Side-chain substitutions in a minibinder against a Salegentibacter DUF2383 protein

The target was a DUF2383 domain-containing protein from Salegentibacter.

Target sequence: MKDSVRRLKELYILNKNLEMFYRKIREREKRLFLKSLLTRLVQEKSSFNHDIRRHLMRYTKRDPASEVKALVESRKFMPETGREKIEAVCLKMELNSYKLCQEALTKTTVGEIRATLLEHRQQMRELLENLKTMNKYVL

Starting minibinder sequence: SKARDEAIKALMDAHAEAVLTGKVEEMKPKIRKLTEDAHANGVPKEAMVDILLAAEPKNDKTAQKVLDFIESDFDELNG

Predicted structure:
């Protein structure tokens, strides 16, 4: 498997797992603010996953969603949430997603794929700054 | 400071309620009081804005109106 395609698939799998995780905890969350935060995160991940999936389908001629469906287990890759506030968990997970996006950028030479990754990386950078401020002031 | 954390959380929840319900004008008195409480407890305007932006729906005019109101309230209090 080409290294760039492998990196894109890894990024898709992580972000799809995150999207499903955020949807699940949003359903249980009672605080309106945290529901809003999780809604924003679901929207960001859904948009990113839509774009990555389109690129993977074009270059592999396979739908990665059908491969990932059985692998999505939101609870199994999450740190223990009972000891950490949800906003801290979200920051940790988005930092991990950001790192993988940067790694995919180092391996991707296709201009349209790079443009997608750069756009979403900028969106993640902005959200990460907001999340860092939130975690600094809300302990 | 526990009082500061609670003031931030209260304003975060009021912002989310106003955005989700669309009842911006109805909620302005409550949001103003909560903004006053956050300011009195030493919350910088810029920090509060960054926090609210984390949960703000993208390209949402209602959310922008609520945020603008909060910024204006802080500006008045800082003046």
């Amino acid at each position: 498997m080409k290294d760039s395609v492998r990196r894109l698939k890894e990024l898709y799998i992580l972000n799809k797992n995150l999207e499903m995780f955020y949807r699940k905890i949003r359903e249980r969350e009672k605080r309106l603010f945290l529901k809003s935060l999780l809604t924003r995160l679901v929207q960001e991940k859904s948009s990113f996953n839509h774009d990555i999936r389109r690129h993977l389908m074009r270059y592999t001629k396979r739908d990665p969603a059908s491969e990932v469906k059985a692998l999505v287990e939101s609870r199994k890759f999450m740190p223990e949430t009972g000891r950490e506030k949800i906003e801290a968990v979200c920051l940790k997970m988005e930092l991990n997603s950001y790192k993988l996006c940067q790694e995919a950028l180092t391996k991707t030479t296709v201009g349209e794929i790079r443009a997608t990754l750069l756009e979403h990386r900028q969106q993640m950078r902005e959200l990460l700054e907001n999340l860092k401020t939130m975690n600094k002031y809300v302990l | 400071s526990k009082a500061r954390d609670e003031a931030i959380k209260a304003l975060m929840d009021a912002h989310a309620e106003a955005v989700l319900t669309g009842k911006v004008e109805e909620m302005k008195p409550k949001i103003r009081k909560l903004t006053e409480d956050a300011h009195a407890n030493g919350v910088p305007k810029e920090a509060m804005v960054d926090i609210l932006l984390a949960a703000e729906p993208k390209n949402d005019k209602t959310a922008q109106k609520v945020l603008d109101f909060i910024e204006s309230d802080f500006d008045e209090l800082n003046g």

All structures and binding effects described here were predicted by a model, and experiments might show something different.

The first design put arginine in place of Leu53, in helix 3 of the binder, and was predicted to improve binding. Both residues hydrogen-bonded to target Arg40 through their backbone, so the contacts did not explain the gain. This design became the baseline, the best so far and the one on which the next substitution was made.

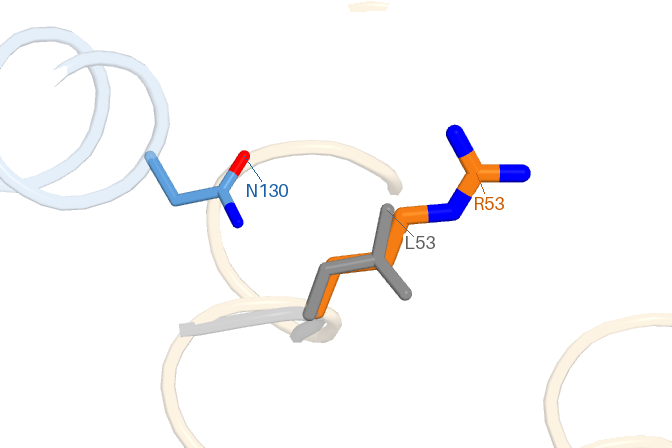
Arginine in place of Leu53 near target Asn130, with the old side chain gray, the new one orange and the target blue. Dashes in these pictures mark polar contacts in a single prediction; some don't hold up in repeat predictions, and the text doesn't count them.

Histidine in place of Leu52, also in helix 3, sharply reduced predicted binding. The leucine had only grazed target Phe33, yet the variant could not be placed reliably on the target. Leucine may have supported the binder's own packing in a way a polar ring could not. Leu52 was kept.

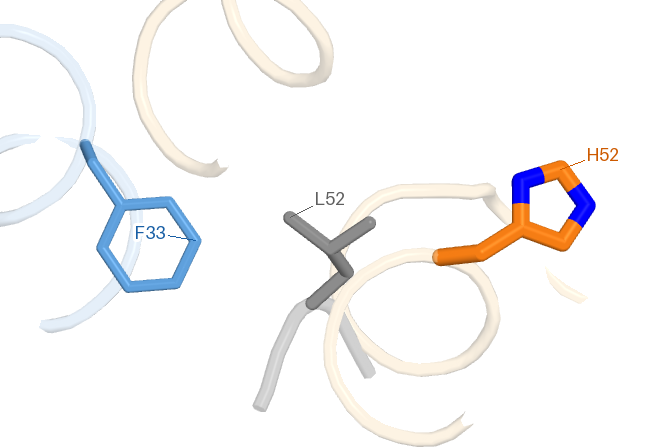
Histidine in place of Leu52, overlaid on the earlier design's pose, with target Phe33.

Tryptophan in place of Asp13, together with serine in place of Pro44, was predicted to impair binding severely. In helix 1, Asp13 had formed a salt bridge with target Arg31 and a hydrogen bond to the backbone of target Phe33, while the loop residue Pro44 had rested against target Tyr137. No dependable bound arrangement emerged. Tryptophan could not supply the carboxylate's interactions, but the serine may also have contributed, and both were dropped.

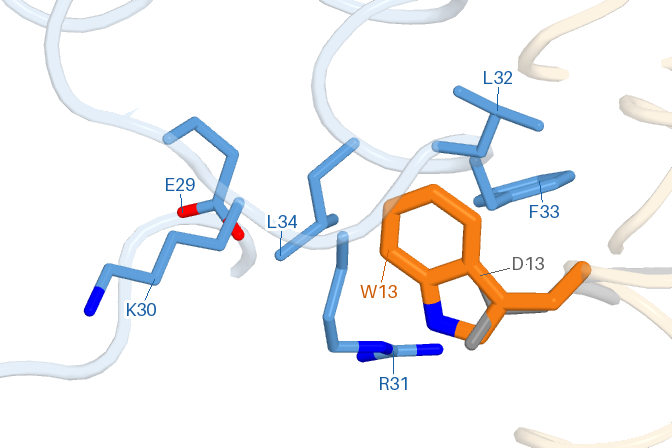
Tryptophan in place of Asp13, overlaid on the earlier design's pose, with target residues Glu29 to Leu34.

With glutamine in place of Ala54, the design was expected to be a much weaker binder. This helix 3 alanine had made a backbone hydrogen bond to target Arg40, and the variant's position on the target was uncertain. Lack of room for a longer side chain was one possible cause. The baseline stood.

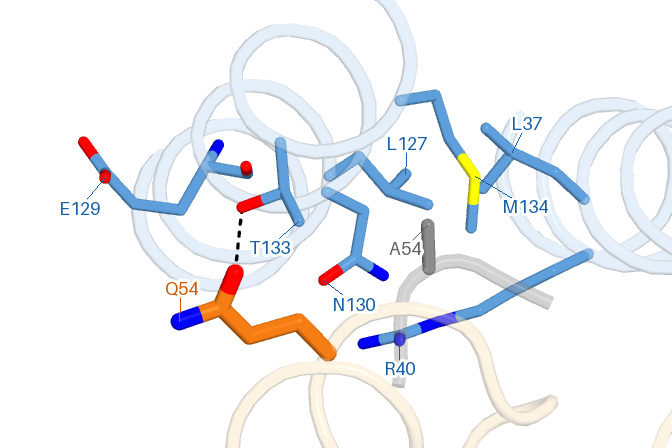
Glutamine in place of Ala54, with target residues including Leu37, Arg40, Asn130 and Met134.

Glutamate in place of Asp13 improved predicted binding. The salt bridge to target Arg31 gave way to packing against Arg31 and Leu32, and the glutamate hydrogen-bonded to the target backbone at Leu32 as well as Phe33. Binder Lys9 lost its contact with Arg31. The extra methylene probably let the carboxylate reach the backbone amides at the start of a target helix, a favorable setting for negative charge. Glu13 joined Arg53 in the baseline.

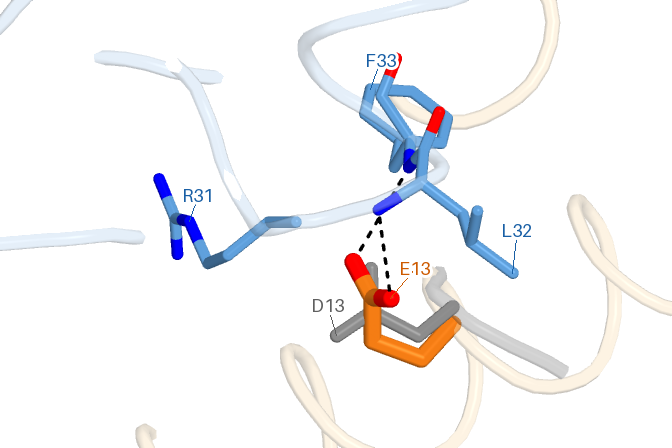
Glutamate in place of Asp13, with target Arg31, Leu32 and Phe33.

Threonine in place of Arg53 was predicted to impair binding greatly. It preserved the backbone hydrogen bond to target Arg40 and even added packing against target Asn130, so the contacts offered no reason for the loss. Threonine branches close to the backbone and may have suited the helix less well than arginine or leucine. Arg53 stayed.

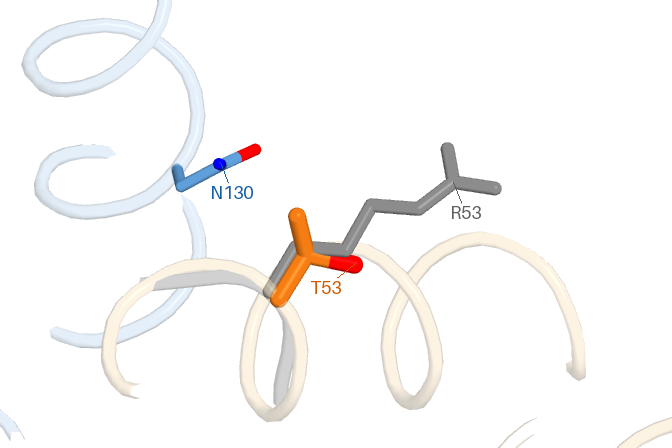
Threonine in place of Arg53, with target Asn130.

Methionine in place of Lys9, in helix 1, reduced predicted binding. Both side chains lay against target Val138, leaving the cause unclear. A more hydrophobic residue brought no advantage despite this nonpolar neighbor, and the lysine was retained.

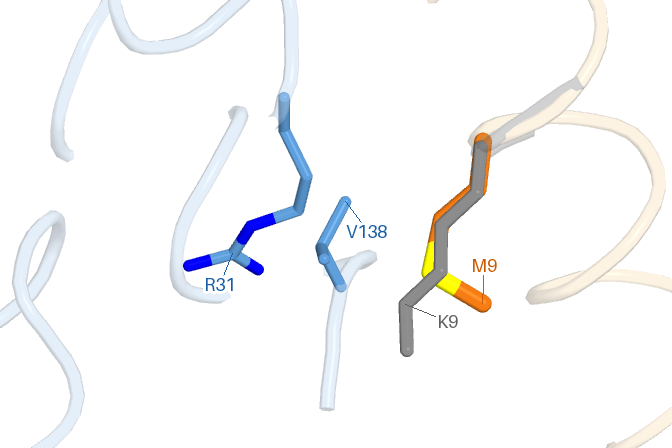
Methionine in place of Lys9, with target Arg31 and Val138.

With phenylalanine in place of Asp5, predicted binding was essentially unchanged. The aspartate, early in helix 1, had only brushed target Tyr137, Val138 and Leu139, whereas the ring settled against Val138. Added packing at this edge of the interface apparently counted for little, and the substitution was not carried forward.

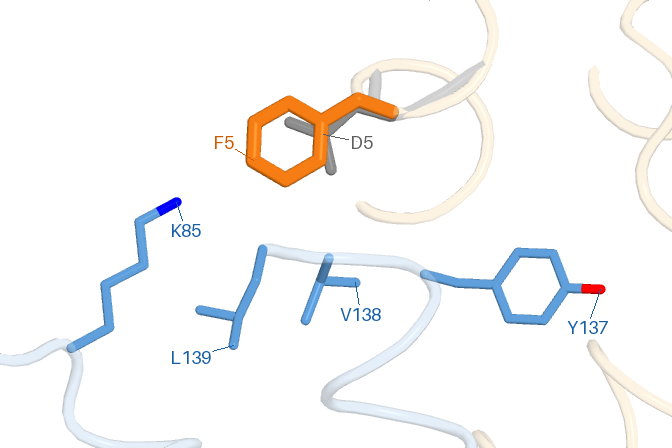
Phenylalanine in place of Asp5, with target Lys85, Tyr137, Val138 and Leu139.

A design with threonine in place of Ala47, in helix 3, was expected to be a far weaker binder. Threonine still met target Tyr137, as alanine had, but binder Pro44 lost its contact with that ring and binder Glu13 no longer packed against target Arg31. The larger side chain may have disturbed a close fit around the tyrosine. The baseline kept alanine.

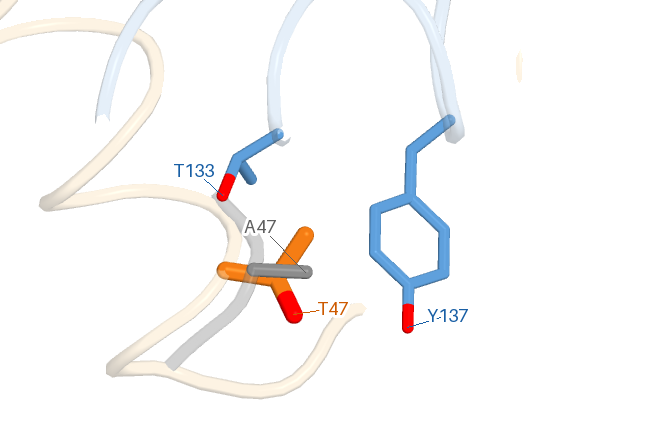
Threonine in place of Ala47, with target Thr133 and Tyr137.

Lysine in place of Leu52 strongly reduced predicted binding. Leucine's light touch on target Phe33 was replaced by no lasting contact, and the binder shifted. Its Arg4 and Pro44 left target Tyr137, its Asp50 exchanged packing against target Thr133 for a hydrogen bond to Tyr137, and its Met12 and Leu20 reached target Val138 and Ser36, respectively. Like the histidine result, this suggested that a hydrophobic residue here held the binding face in shape. The lysine was discarded.

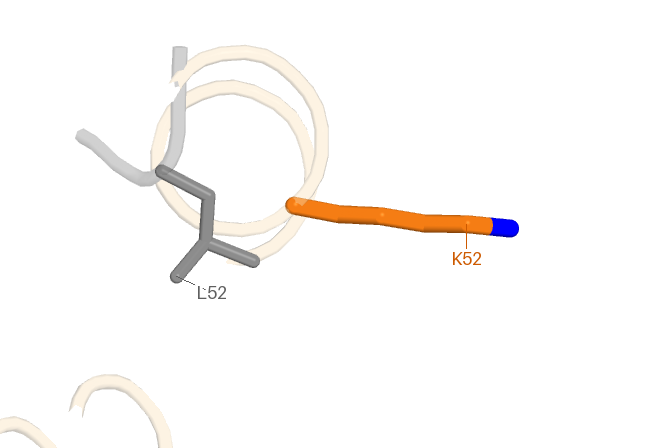
Lysine in place of Leu52, with the old binder overlaid on the new pose and no target residue near enough to draw.

Glutamine in place of Ala47, combined with lysine in place of Arg53, was predicted to impair binding substantially. The two positions kept their respective contacts with target Tyr137 and Arg40, and binder Ala55 gained a backbone hydrogen bond to target Ser36. However, binder Arg4, Ile8 and Pro44 all came away from Tyr137. Crowding at position 47 would fit the earlier threonine result there, although the lysine's effect could not be separated. Neither was adopted.

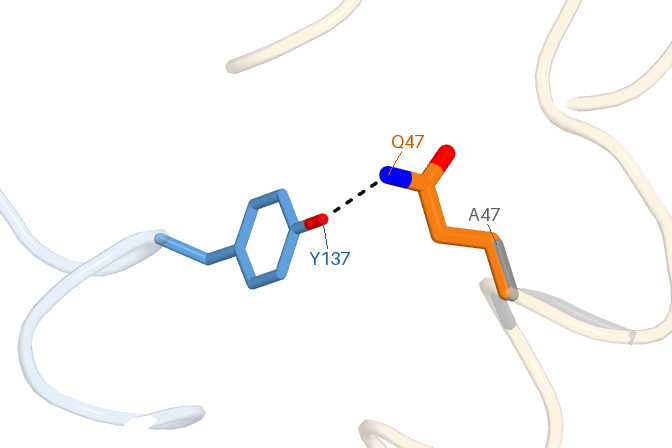
Glutamine in place of Ala47 beside target Tyr137, with the old binder overlaid on the new pose.

Valine in place of Ile51 greatly reduced predicted binding. From helix 3, isoleucine had touched target Thr133, Met134 and Tyr137, while valine, one carbon smaller, reached only the first two. It probably filled this largely nonpolar patch less completely, and Ile51 remained.

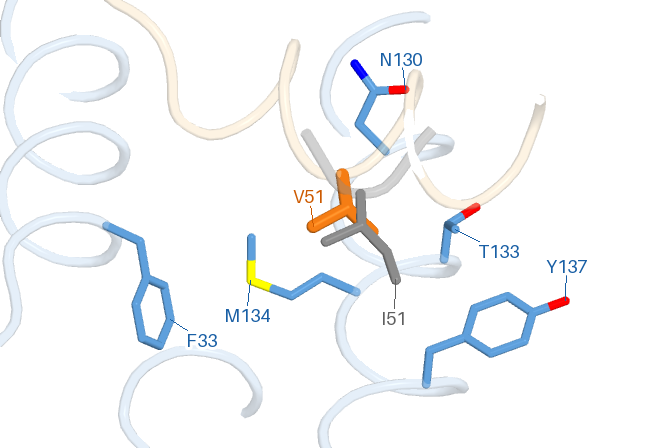
Valine in place of Ile51, with target Phe33, Asn130, Thr133, Met134 and Tyr137.

Asparagine in place of Ala54 and leucine in place of Ala55 together gave a design expected to be a much weaker binder. Ala54 had contacted target Arg40 and Asn130, and Ala55 had nestled against target Phe33, Ser36 and Leu37. In a shifted pose, Asn54 met target Asn130 and Thr133, and Leu55 met target Arg40 and Met134. Despite new contacts elsewhere, binder Arg4 and Pro44 lost target Tyr137, and binder Met12 lost Met134. The combined bulk seemed to unseat helix 3, and both alanines were kept.

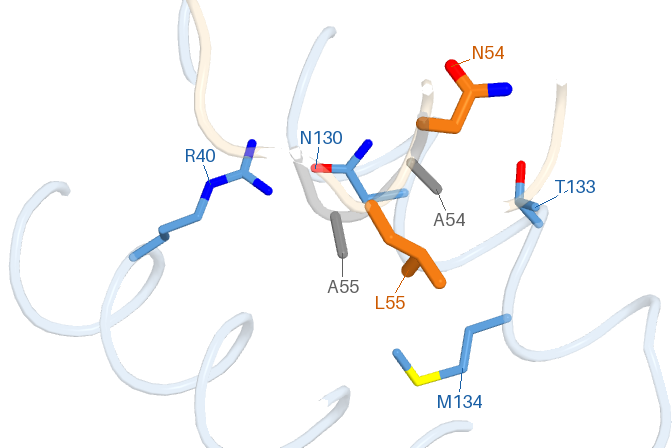
Asparagine and leucine in place of Ala54 and Ala55, with the old binder overlaid on the new pose beside target Arg40, Asn130, Thr133 and Met134.

Tyrosine in place of Ala55 was predicted to impair binding severely. It kept alanine's contacts with target Phe33, Ser36 and Leu37 and added a backbone hydrogen bond to Ser36, while binder Glu13 gained packing against Phe33. These contacts did not account for the loss, though fitting a large ring into an alanine's space may have caused strain. The baseline was left as it was.

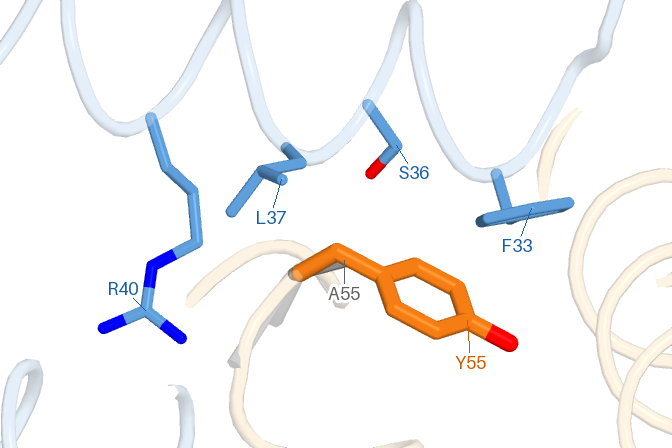
Tyrosine in place of Ala55, with target Phe33, Ser36, Leu37 and Arg40.

With lysine in place of Glu13 and threonine in place of Leu20, predicted binding was sharply reduced. Lysine held none of glutamate's contacts with target Arg31, Leu32 and Phe33. Farther along helix 1, threonine only skimmed target Leu32 and Ser36, where leucine had packed against Leu32. A positive side chain would be poorly matched to backbone amides beside an arginine, but either substitution could have contributed, and both were set aside.

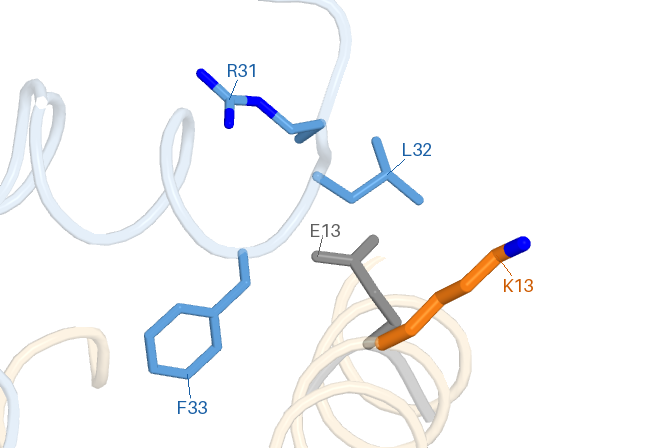
Lysine in place of Glu13, with target Arg31, Leu32 and Phe33.

Serine in place of Asp50, along with valine in place of Asp73, was predicted to improve binding. In helix 3, Asp50 had made a backbone hydrogen bond to target Asn130 and packed against target Thr133. Serine kept that packing and hydrogen-bonded to both residues, although binder Ile51 lost contact with target Tyr137. Position 73, in helix 4, had no persistent target contact before or after. The small hydroxyl side chain plausibly suited its neutral polar partners, but neither substitution was tested alone. Both entered the baseline.

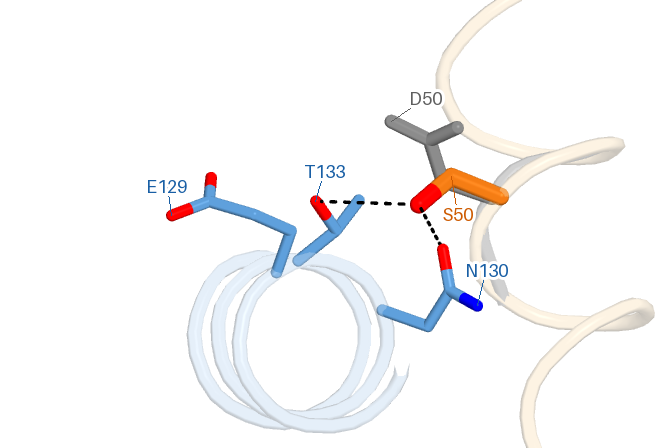
Serine in place of Asp50, with target Glu129, Asn130 and Thr133.

That design, carrying Glu13, Ser50, Arg53 and Val73, was the best overall. Its interface was modelled with confidence, and it was expected to be a far stronger binder than the starting design.

Final sequence: SKARDEAIKALMEAHAEAVLTGKVEEMKPKIRKLTEDAHANGVPKEAMVSILRAAEPKNDKTAQKVLDFIESVFDELNG

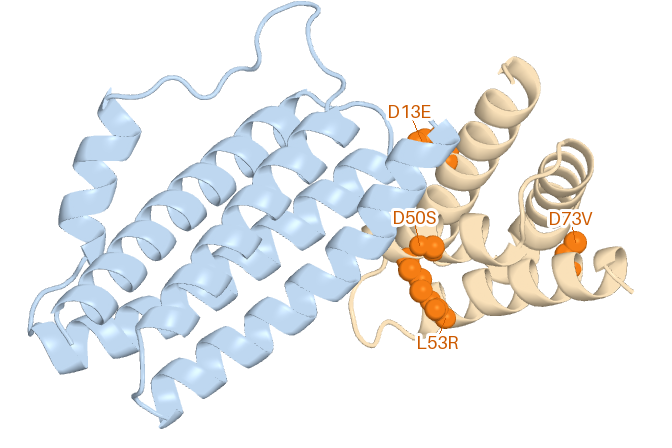
The whole final complex, with the target pale blue, the binder pale orange and the side chains that differ from the start as orange spheres.

Overall, the predictions favored a binder whose helices 1 and 3 fitted closely against two stretches of the target, Arg31 to Arg40 and Asn130 to Val138. At the first, they favored glutamate at binder position 13 to reach the backbone of target Leu32 and Phe33, with binder Met12 and Ala16 covering Phe33. Arginine was preferred at binder position 53 and alanine at 54, both bonding to target Arg40 through the backbone, and alanine at 55 against target Phe33, Ser36 and Leu37.

At the second stretch, they favored isoleucine at binder position 51 against target Thr133 and Met134, and alanine at 47, which shared target Tyr137 with binder Arg4, Ile8 and Pro44. Serine at 50 was favored in company with valine at 73, and lysine was preferred to methionine at 9. The predictions argued against enlarging the alanines at 47, 54 and 55, shortening Ile51, putting threonine at 53, or making Leu52 polar. Designs that gave up the acidic residue at 13 also fared poorly, although each carried a second substitution.